# A nanobody interface on a mimivirus glutamine amidotransferase domain

The surface covered by the binder is made of helices and the loops beside them, and it offers a mixture of aromatic rings, small polar side chains and exposed backbone. It belongs to the glutamine amidotransferase type-2 domain of the probable glutamine--fructose-6-phosphate aminotransferase [isomerizing] from Acanthamoeba polyphaga mimivirus. The binder is a nanobody of 118 residues. All structures and all shifts in binding described here come from computation, and none has been checked by experiment.

Target sequence: CGISACLNHTNNSAMTSVVNALTKLQNRGYDSAGICTTSNGKFNFVKSVSDDTNNAIHYIKNNPLANHHCSIAIGHTRWATHGEKTIENAHPHFDASGRFSLIHNGIIENYDQIKSMLVESQNYQFYGQTDTEVAVAYLSYLLSENKTWFDFNESLKGSWAIIALDKFNPEKLYFMRNGSPLIIGFNETNTKAMIVSELSGFDSDISQYCIVGDNDYGYITNN

Starting nanobody: EVQLVESGGGVVQPGGSLRLSCAASGFDISSVAMYWYRQAAGIERELIATITKSGRTEYVDSVKGRFTISRDNSENTMYLQMNSLRAEDTGLYYCARLTGGGGRLAYWGQGTLVTVSS

Here is the predicted structure of the unmutated complex.
Amino acid sequence: CGISACLNHTNNSAMTSVVNALTKLQNRGYDSAGICTTSNGKFNFVKSVSDDTNNAIHYIKNNPLANHHCSIAIGHTRWATHGEKTIENAHPHFDASGRFSLIHNGIIENYDQIKSMLVESQNYQFYGQTDTEVAVAYLSYLLSENKTWFDFNESLKGSWAIIALDKFNPEKLYFMRNGSPLIIGFNETNTKAMIVSELSGFDSDISQYCIVGDNDYGYITNN
Amino acid sequence: EVQLVESGGGVVQPGGSLRLSCAASGFDISSVAMYWYRQAAGIERELIATITKSGRTEYVDSVKGRFTISRDNSENTMYLQMNSLRAEDTGLYYCARLTGGGGRLAYWGQGTLVTVSS
């Protein structure tokens, strides 16, 4: 699986960087891909599933959203070794309120317990069958209960990396990691940031980077 | 039984103001997070604002600074004060509580129509 995210307010080319990174992270045709941005109080996104006649990354590259002018964007590719190839299982996933968009690599080992609590206590209805959909639902639940991003980070078990967009904080690129690779890079002037799952995903103008540590969480913004 | 009833919609000129109400029954409005959505013709409902249990409010950029959520716990009612209205604010406005029900969102009102005409 591949993660790509970008924040670039100076020329609004974040989606271009995300799509380019997904292409570099993708070695073969895979089961799904998705991209998402937020602006004007809305998420704009496209997801695609590969089959015998469609390549998900190719579909994304030819979609008008791939060249959309935006300052913040996220993208994801899933590698098919097992499981269903469906739009419902493709990233990003959205919570029921429509506030959050989330992408994830790795495995959230306690997702069944979280899912059971959300279904039983909140009557939550899930469309897909991924731990990622459970994670974004749980984030939304915790924040609505006056809990924090810290509480979300502390609640997840396993080996994972997460990037999220928040429609109410559209200038912030949220990240957290425990186990799965996540790398943050900046251009020379600190006007552009990218977050990727491997170094090969960076644009050529990324001149400095750091590896996100286990249990680290936070956000990047335009300052 | 949980019910939400929106009111206060109407026709207003650009730059005008309206105050929407969401009267709740069957639960304490301060015990859960509450949400405002709007729906323009031909598109899906869009989340525009929330108020948490503690009273913290958050808004999408398109309404931030113009719309304000408040609530009156003694009346069990949430409000949306809409100022500096624009044509793009035209739509059906819903309040919601995210728990219960058979769908992905729990309880909805029937909506109240806001029309901003130039």
């Amino acid at each position: 699986c591949g993660i790509s995210a970008c924040l670039n307010h100076t020329n609004n080319s974040a989606m271009t960087s995300v799509v380019n990174a997904l292409t570099k992270l993708q070695n073969r045709g895979y089961d799904s891909a998705g991209i998402c941005t937020t602006s004007n109080g809305k998420f704009n996104f496209v997801k695609s599933v590969s089959d015998d006649t469609n390549n998900a990354i190719h579909y994304i590259k030819n979609n008008p959203l791939a060249n959309h002018h935006c300052s913040i964007a996220i993208g994801h590719t899933r590698w098919a070794t097992h499981g269903e190839k469906t739009i419902e299982n493709a990233h990003p996933h959205f919570d029921a309120s429509g506030r959050f968009s989330l992408i994830h690599n790795g495995i959230i080992e306690n997702y069944d317990q979280i899912k059971s609590m959300l279904v039983e206590s909140q009557n939550y209805q899930f469309y897909g069958q991924t731990d990622t959909e459970v994670a974004v639902a749980y984030l939304s639940y915790l924040l609505s209960e006056n809990k924090t991003w810290f509480d979300f980070n502390e609640s997840l078990k396993g080996s994972w990396a997460i990037i999220a967009l928040d429609k109410f904080n559209p200038e912030k690129l949220y990240f957290m990691r425990n186990g799965s690779p996540l790398i943050i890079g900046f251009n020379e002037t600190n006007t552009k940031a990218m977050i990727v799952s491997e170094l090969s995903g960076f644009d050529s103008d990324i001149s400095q980077y750091c590896i996100v540590g286990d249990n680290d969480y936070g956000y990047i913004t335009n300052n | 039984e949980v019910q939400l009833v929106e009111s206060g919609g109407g026709v207003v000129q650009p730059g005008g103001s309206l105050r929407l109400s969401c009267a709740a029954s069957g639960f304490d409005i301060s015990s859960v997070a509450m949400y405002w959505y709007r729906q323009a013709a031909g598109i899906e409902r869009e989340l525009i604002a929330t108020i948490t249990k503690s009273g913290r409010t958050e808004y999408v950029d398109s309404v931030k600074g113009r719309f304000t959520i408040s609530r009156d716990n003694s009346e069990n009612t949430m409000y949306l004060q809409m100022n500096s209205l624009r044509a793009e604010d035209t739509g059906l406005y819903y309040c919601a509580r995210l728990t219960g029900g058979g769908g992905r969102l729990a309880y909805w009102g029937q909506g109240t129509l806001v029309t901003v005409s130039s």

Numbering is sequential along each chain and follows no antibody scheme. In the starting model, the nanobody's framework lies against the target loops carrying Ser97 and Phe168, while CDR1 and CDR2 meet the end of a helix at target Ser144 to Asn146. CDR3 lies near target Ala96 and Gln122. Each variant is made from, and compared with, the best design so far, called the baseline.

## CDR3 and the target helices

The first variant carries Gly100→Ile, at a CDR3 glycine that only grazes target Asn123. Predicted affinity decreases sharply, and the baseline stands. The variant has no reliably modelled pose, so its contacts cannot be described. The loop may need glycine's conformational freedom, or it may lack room for a branched side chain.

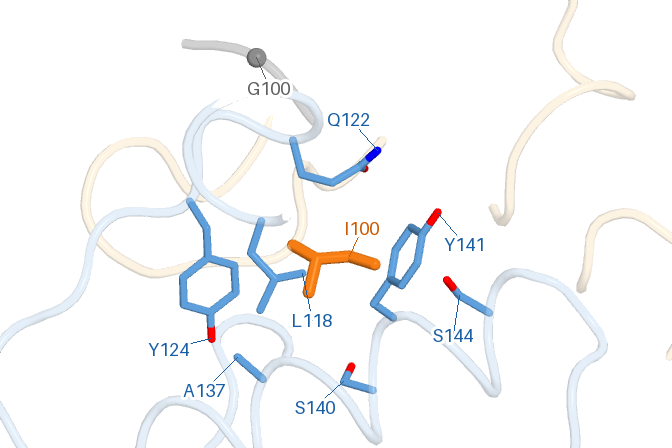
Gly100→Ile laid onto the baseline pose, with the old residue in gray, the new one in orange and target residues, including Gln122, Tyr124 and Tyr141, in blue. The close-ups each come from a single predicted structure, whose polar contacts are dashed; only those that persist from model to model count as bonds in the text.

Gly100→Tyr replaces the same glycine beside target Asn123 with an aromatic residue. Again there is a large decrease in predicted affinity, and the complex cannot be placed with confidence. Since two differently shaped side chains fare alike, bulk or the loss of backbone flexibility is the likely cause. Gly100 stays.

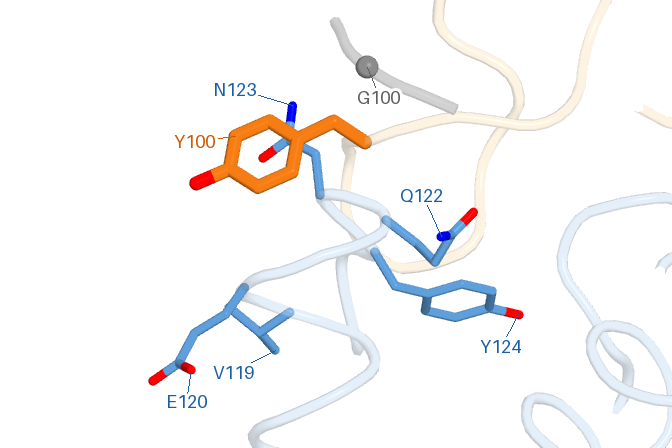
Gly100→Tyr laid onto the baseline pose, near target Gln122, Asn123 and Tyr124.

Thr52→Asn/Thr99→Trp alters two threonines with marginal contacts: Thr52 in CDR2 lies near target Leu143, Ser144 and Asn146, and Thr99 in CDR3 near target Gln122. Predicted affinity increases greatly, and this variant becomes the baseline. Asn52 hydrogen-bonds to the target's Leu143 backbone and to Asn146, and rests against Ser144. Trp99 settles among target Gln122, Tyr124, Ser140, Tyr141 and Ser144. Binder residues 100, 103 and 104 also gain hydrogen bonds to target Gln122, Asn123 and Gln125, respectively. The indole plausibly fills a space between the helices that threonine cannot span, while the amide reaches polar partners at the helix end. Neither edit is tested alone, so the credit cannot be divided.

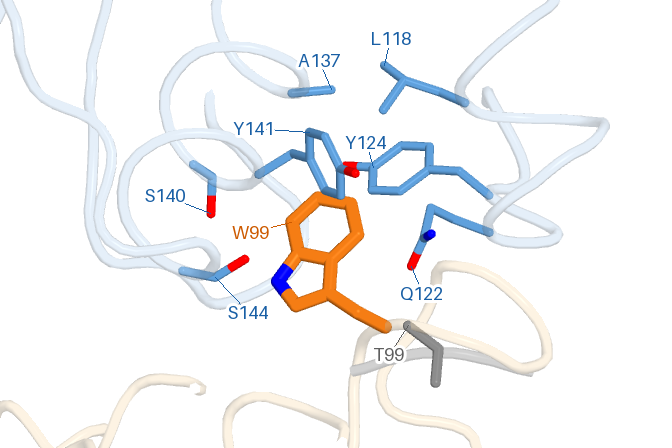
Thr99→Trp among target Gln122, Tyr124, Ser140, Tyr141 and Ser144.

## CDR1, CDR2 and the helix end

In Tyr35→Leu/Tyr59→His, the first tyrosine lies against target Ser97, whereas the second only brushes target Phe168. The pair decreases predicted affinity markedly and is discarded. Leu35 scarcely reaches Ser97, and His59 remains peripheral. Losses extend across the interface, including the salt bridge from binder Glu58 to target Arg99 and the backbone hydrogen bond from binder Lys53 to target Ser144. The shorter side chain at position 35 may unsettle the nanobody's seating, although a contribution from His59 cannot be excluded.

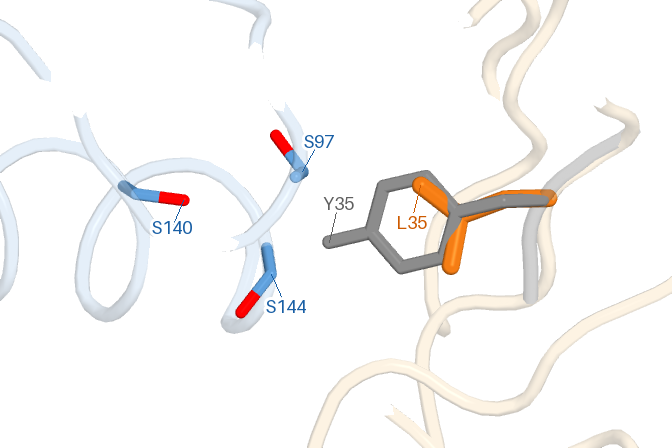
Tyr35→Leu with target Ser97, Ser140 and Ser144.

Ala33→Thr/Tyr59→Val enlarges a CDR1 alanine that sits against target Ser144 and again replaces the tyrosine at the edge of target Phe168. Predicted affinity is essentially unchanged, so the baseline is retained. Thr33 keeps the contact and adds a hydrogen bond to the Ser144 backbone, while Val59 hardly engages. Binder Asn52, Lys53 and Ser54 each lose an interaction at the helix end, which may offset the new bond.

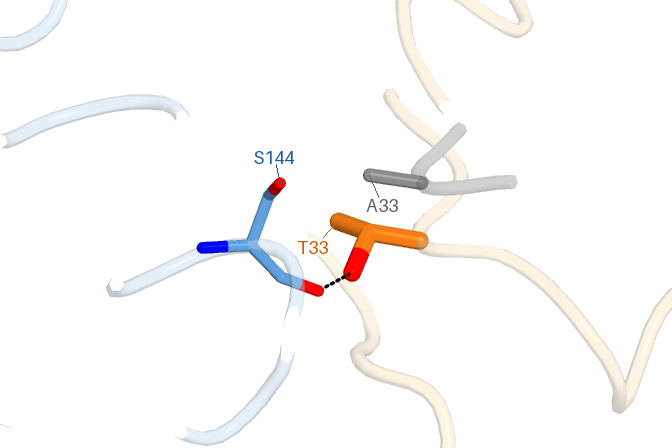
Ala33→Thr beside target Ser144.

Arg56→Ser shortens a CDR2 arginine that makes only glancing contact with target Asn146. An increase in predicted affinity follows, and the edit is carried forward. Ser56 has no persistent target contact. In CDR3, hydrogen bonds rearrange around target Asn123, and binder Leu105 takes over from Arg104 against target Gln125. Removing a long, charged side chain without a partner may help, but the local contacts do not explain the gain.

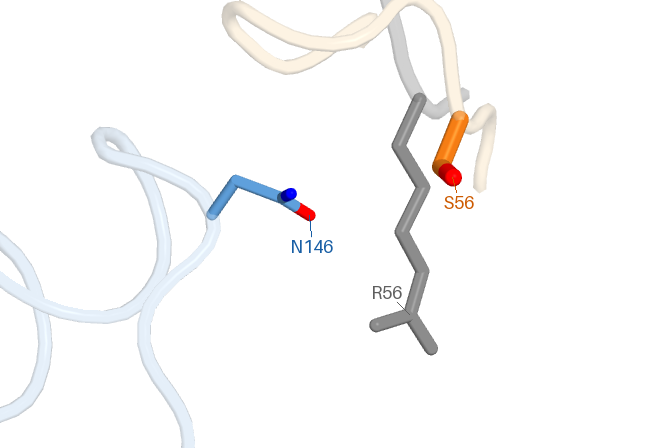
Arg56→Ser near target Asn146.

Ser54→His replaces a CDR2 serine that both touches and hydrogen-bonds to target Asn146. Predicted affinity holds about level, and the edit is not adopted. His54 still lies against Asn146 but forms no hydrogen bond, and the backbone of binder Arg104 loses its bond to target Asn123. The serine's hydrogen bond therefore seems to contribute little.

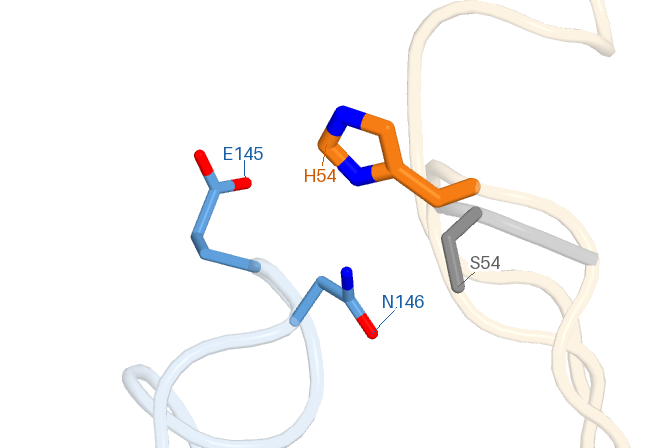
Ser54→His with target Glu145 and Asn146.

## Around target Asn123 and Asn146

Arg104→Tyr changes the CDR3 residue whose backbone bonds to target Asn123. Here predicted affinity decreases, and arginine is kept. Tyr104 only skims Asn123, and binder Leu105 loses its contact with target Gln125. Because the lost bond comes from the main chain, the side chain probably acts indirectly, through the shape of the loop.

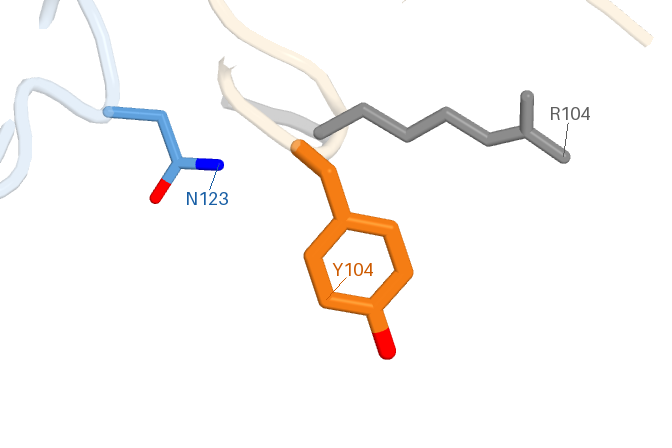
Arg104→Tyr beside target Asn123.

Gly101→Asp puts a charge on a CDR3 position that lightly touches target Ser121 and Gln122. No appreciable change in predicted affinity results, and the baseline remains. Asp101 makes only faint contact with target Gln122 and Asn123, while the backbone bonds from binder Gly103 and Arg104 to Asn123 disappear. Those bonds appear dispensable here, so losing one is unlikely to account fully for the Tyr104 result.

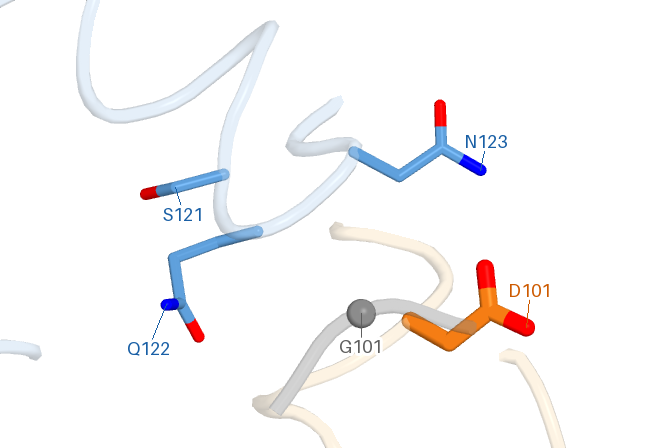
Gly101→Asp near target Ser121, Gln122 and Asn123.

Asp28→Thr/Ser54→Gly alters a CDR1 aspartate with no lasting target contact, together with the serine bonded to target Asn146. Predicted affinity increases, and both edits enter the baseline. Thr28 likewise has no stable partner, Gly54 hardly reaches Asn146, and the salt bridge from binder Glu58 to target Arg99 is lost. These contacts offer no explanation. Glycine might ease the CDR2 turn, but its effect cannot be separated from that of Thr28.

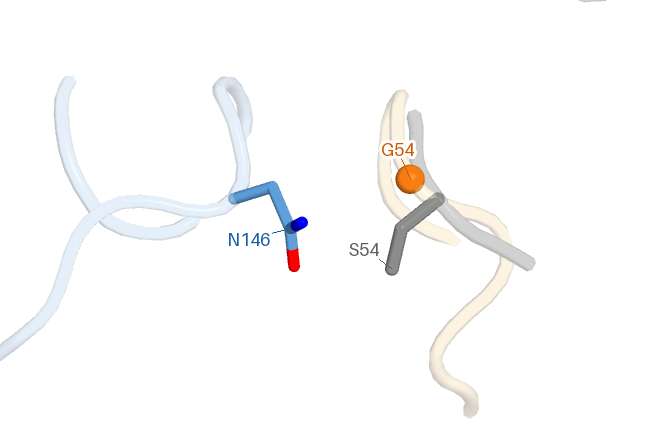
Ser54→Gly beside target Asn146.

## The target loops at Ser97, Gln125 and Phe168

Tyr35→Glu/Thr50→Ser changes binder residues that rest on target Ser97 and Phe168, respectively. The decrease in predicted affinity is large, no dependable pose emerges, and neither edit is kept. Glutamate may bring an unpaired charge into the interface, while serine lacks a methyl group that could meet the phenyl ring. Both variants that remove Tyr35 fare badly, which suggests that its ring matters, although each includes a second edit.

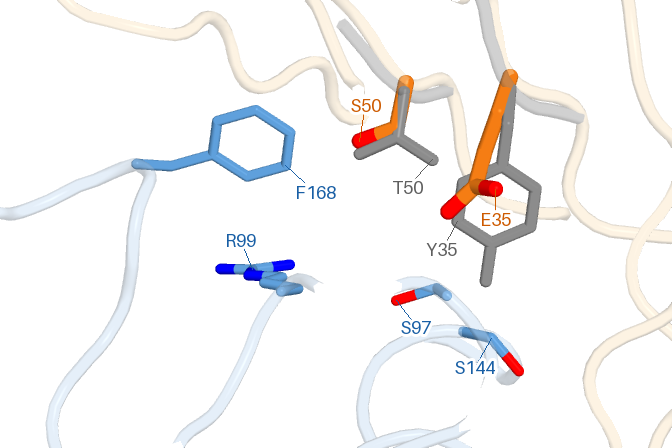
Tyr35→Glu/Thr50→Ser laid onto the baseline pose, with target Ser97, Arg99, Ser144 and Phe168.

Leu105→Gln replaces the CDR3 leucine lying against target Gln125. With this edit predicted affinity increases, giving a new baseline. Gln105 extends along target Asn123, Tyr124 and Gln125 and hydrogen-bonds to the Gln125 backbone. An amide probably suits this polar loop because it preserves packing while satisfying a main-chain group that leucine's side chain cannot.

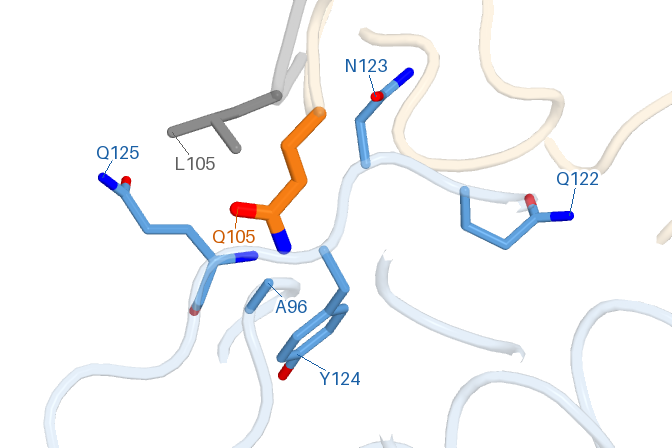
Leu105→Gln with target Ala96 and the stretch from Gln122 to Gln125.

Tyr59→Phe removes the hydroxyl from the binder tyrosine at the fringe of target Phe168. Predicted affinity stays much the same, and tyrosine is retained. Phe59 makes equally slight contact, suggesting that the hydroxyl adds little to the interface.

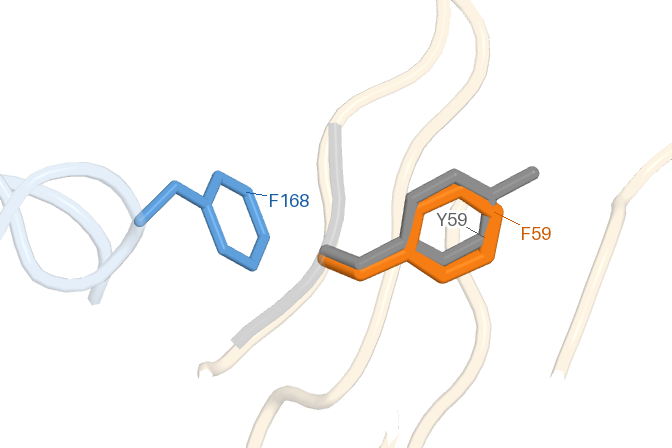
Tyr59→Phe near target Phe168.

Tyr59→Trp places a larger ring at that same lightly touching position. This too leaves predicted affinity about where it was, and the baseline is unaltered. Trp59 still only grazes target Phe168, and binder Lys64 loses its hydrogen bond to the Phe168 backbone at no evident cost. The added ring area seems to find nothing to cover.

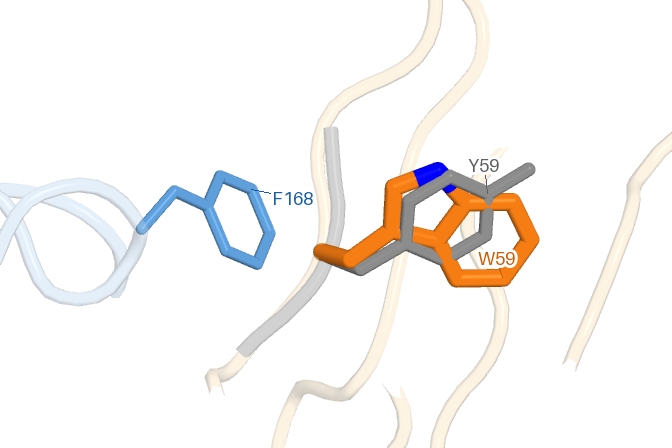
Tyr59→Trp near target Phe168.

## The interface as a whole

The best design is Asp28→Thr/Thr52→Asn/Ser54→Gly/Arg56→Ser/Thr99→Trp/Leu105→Gln. Its predicted affinity is far higher than that of the starting nanobody, and its interface is modelled with confidence.

Final nanobody: EVQLVESGGGVVQPGGSLRLSCAASGFTISSVAMYWYRQAAGIERELIATINKGGSTEYVDSVKGRFTISRDNSENTMYLQMNSLRAEDTGLYYCARLWGGGGRQAYWGQGTLVTVSS

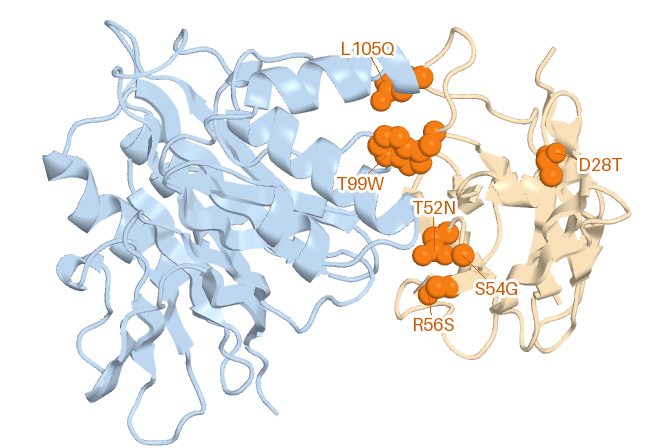
The final complex, with the target in pale blue, the binder in pale orange and the side chains that differ from the start as orange spheres.

For this target, the predictions favor a large aromatic residue at binder position 99, against target Tyr124 and Tyr141, together with a short amide at 52 that bonds to target Leu143 and Asn146. They also favor glutamine at 105, where it reaches the target's Gln125 backbone. Binder Tyr35 and Tyr37 support the interface at target Ser97, while Leu47, Thr50 and Val60 supply nonpolar surface around target Phe168.

Elsewhere on the binder, the predictions favor glycine at 100, arginine over tyrosine at 104, and serine over arginine at 56. Gly54 and Thr28 are favored as a pair, and exchanging one aromatic ring for another at 59 offers no gain. The edits most strongly disfavored are bulky side chains at position 100 and the combinations that replace Tyr35 with an aliphatic or acidic residue.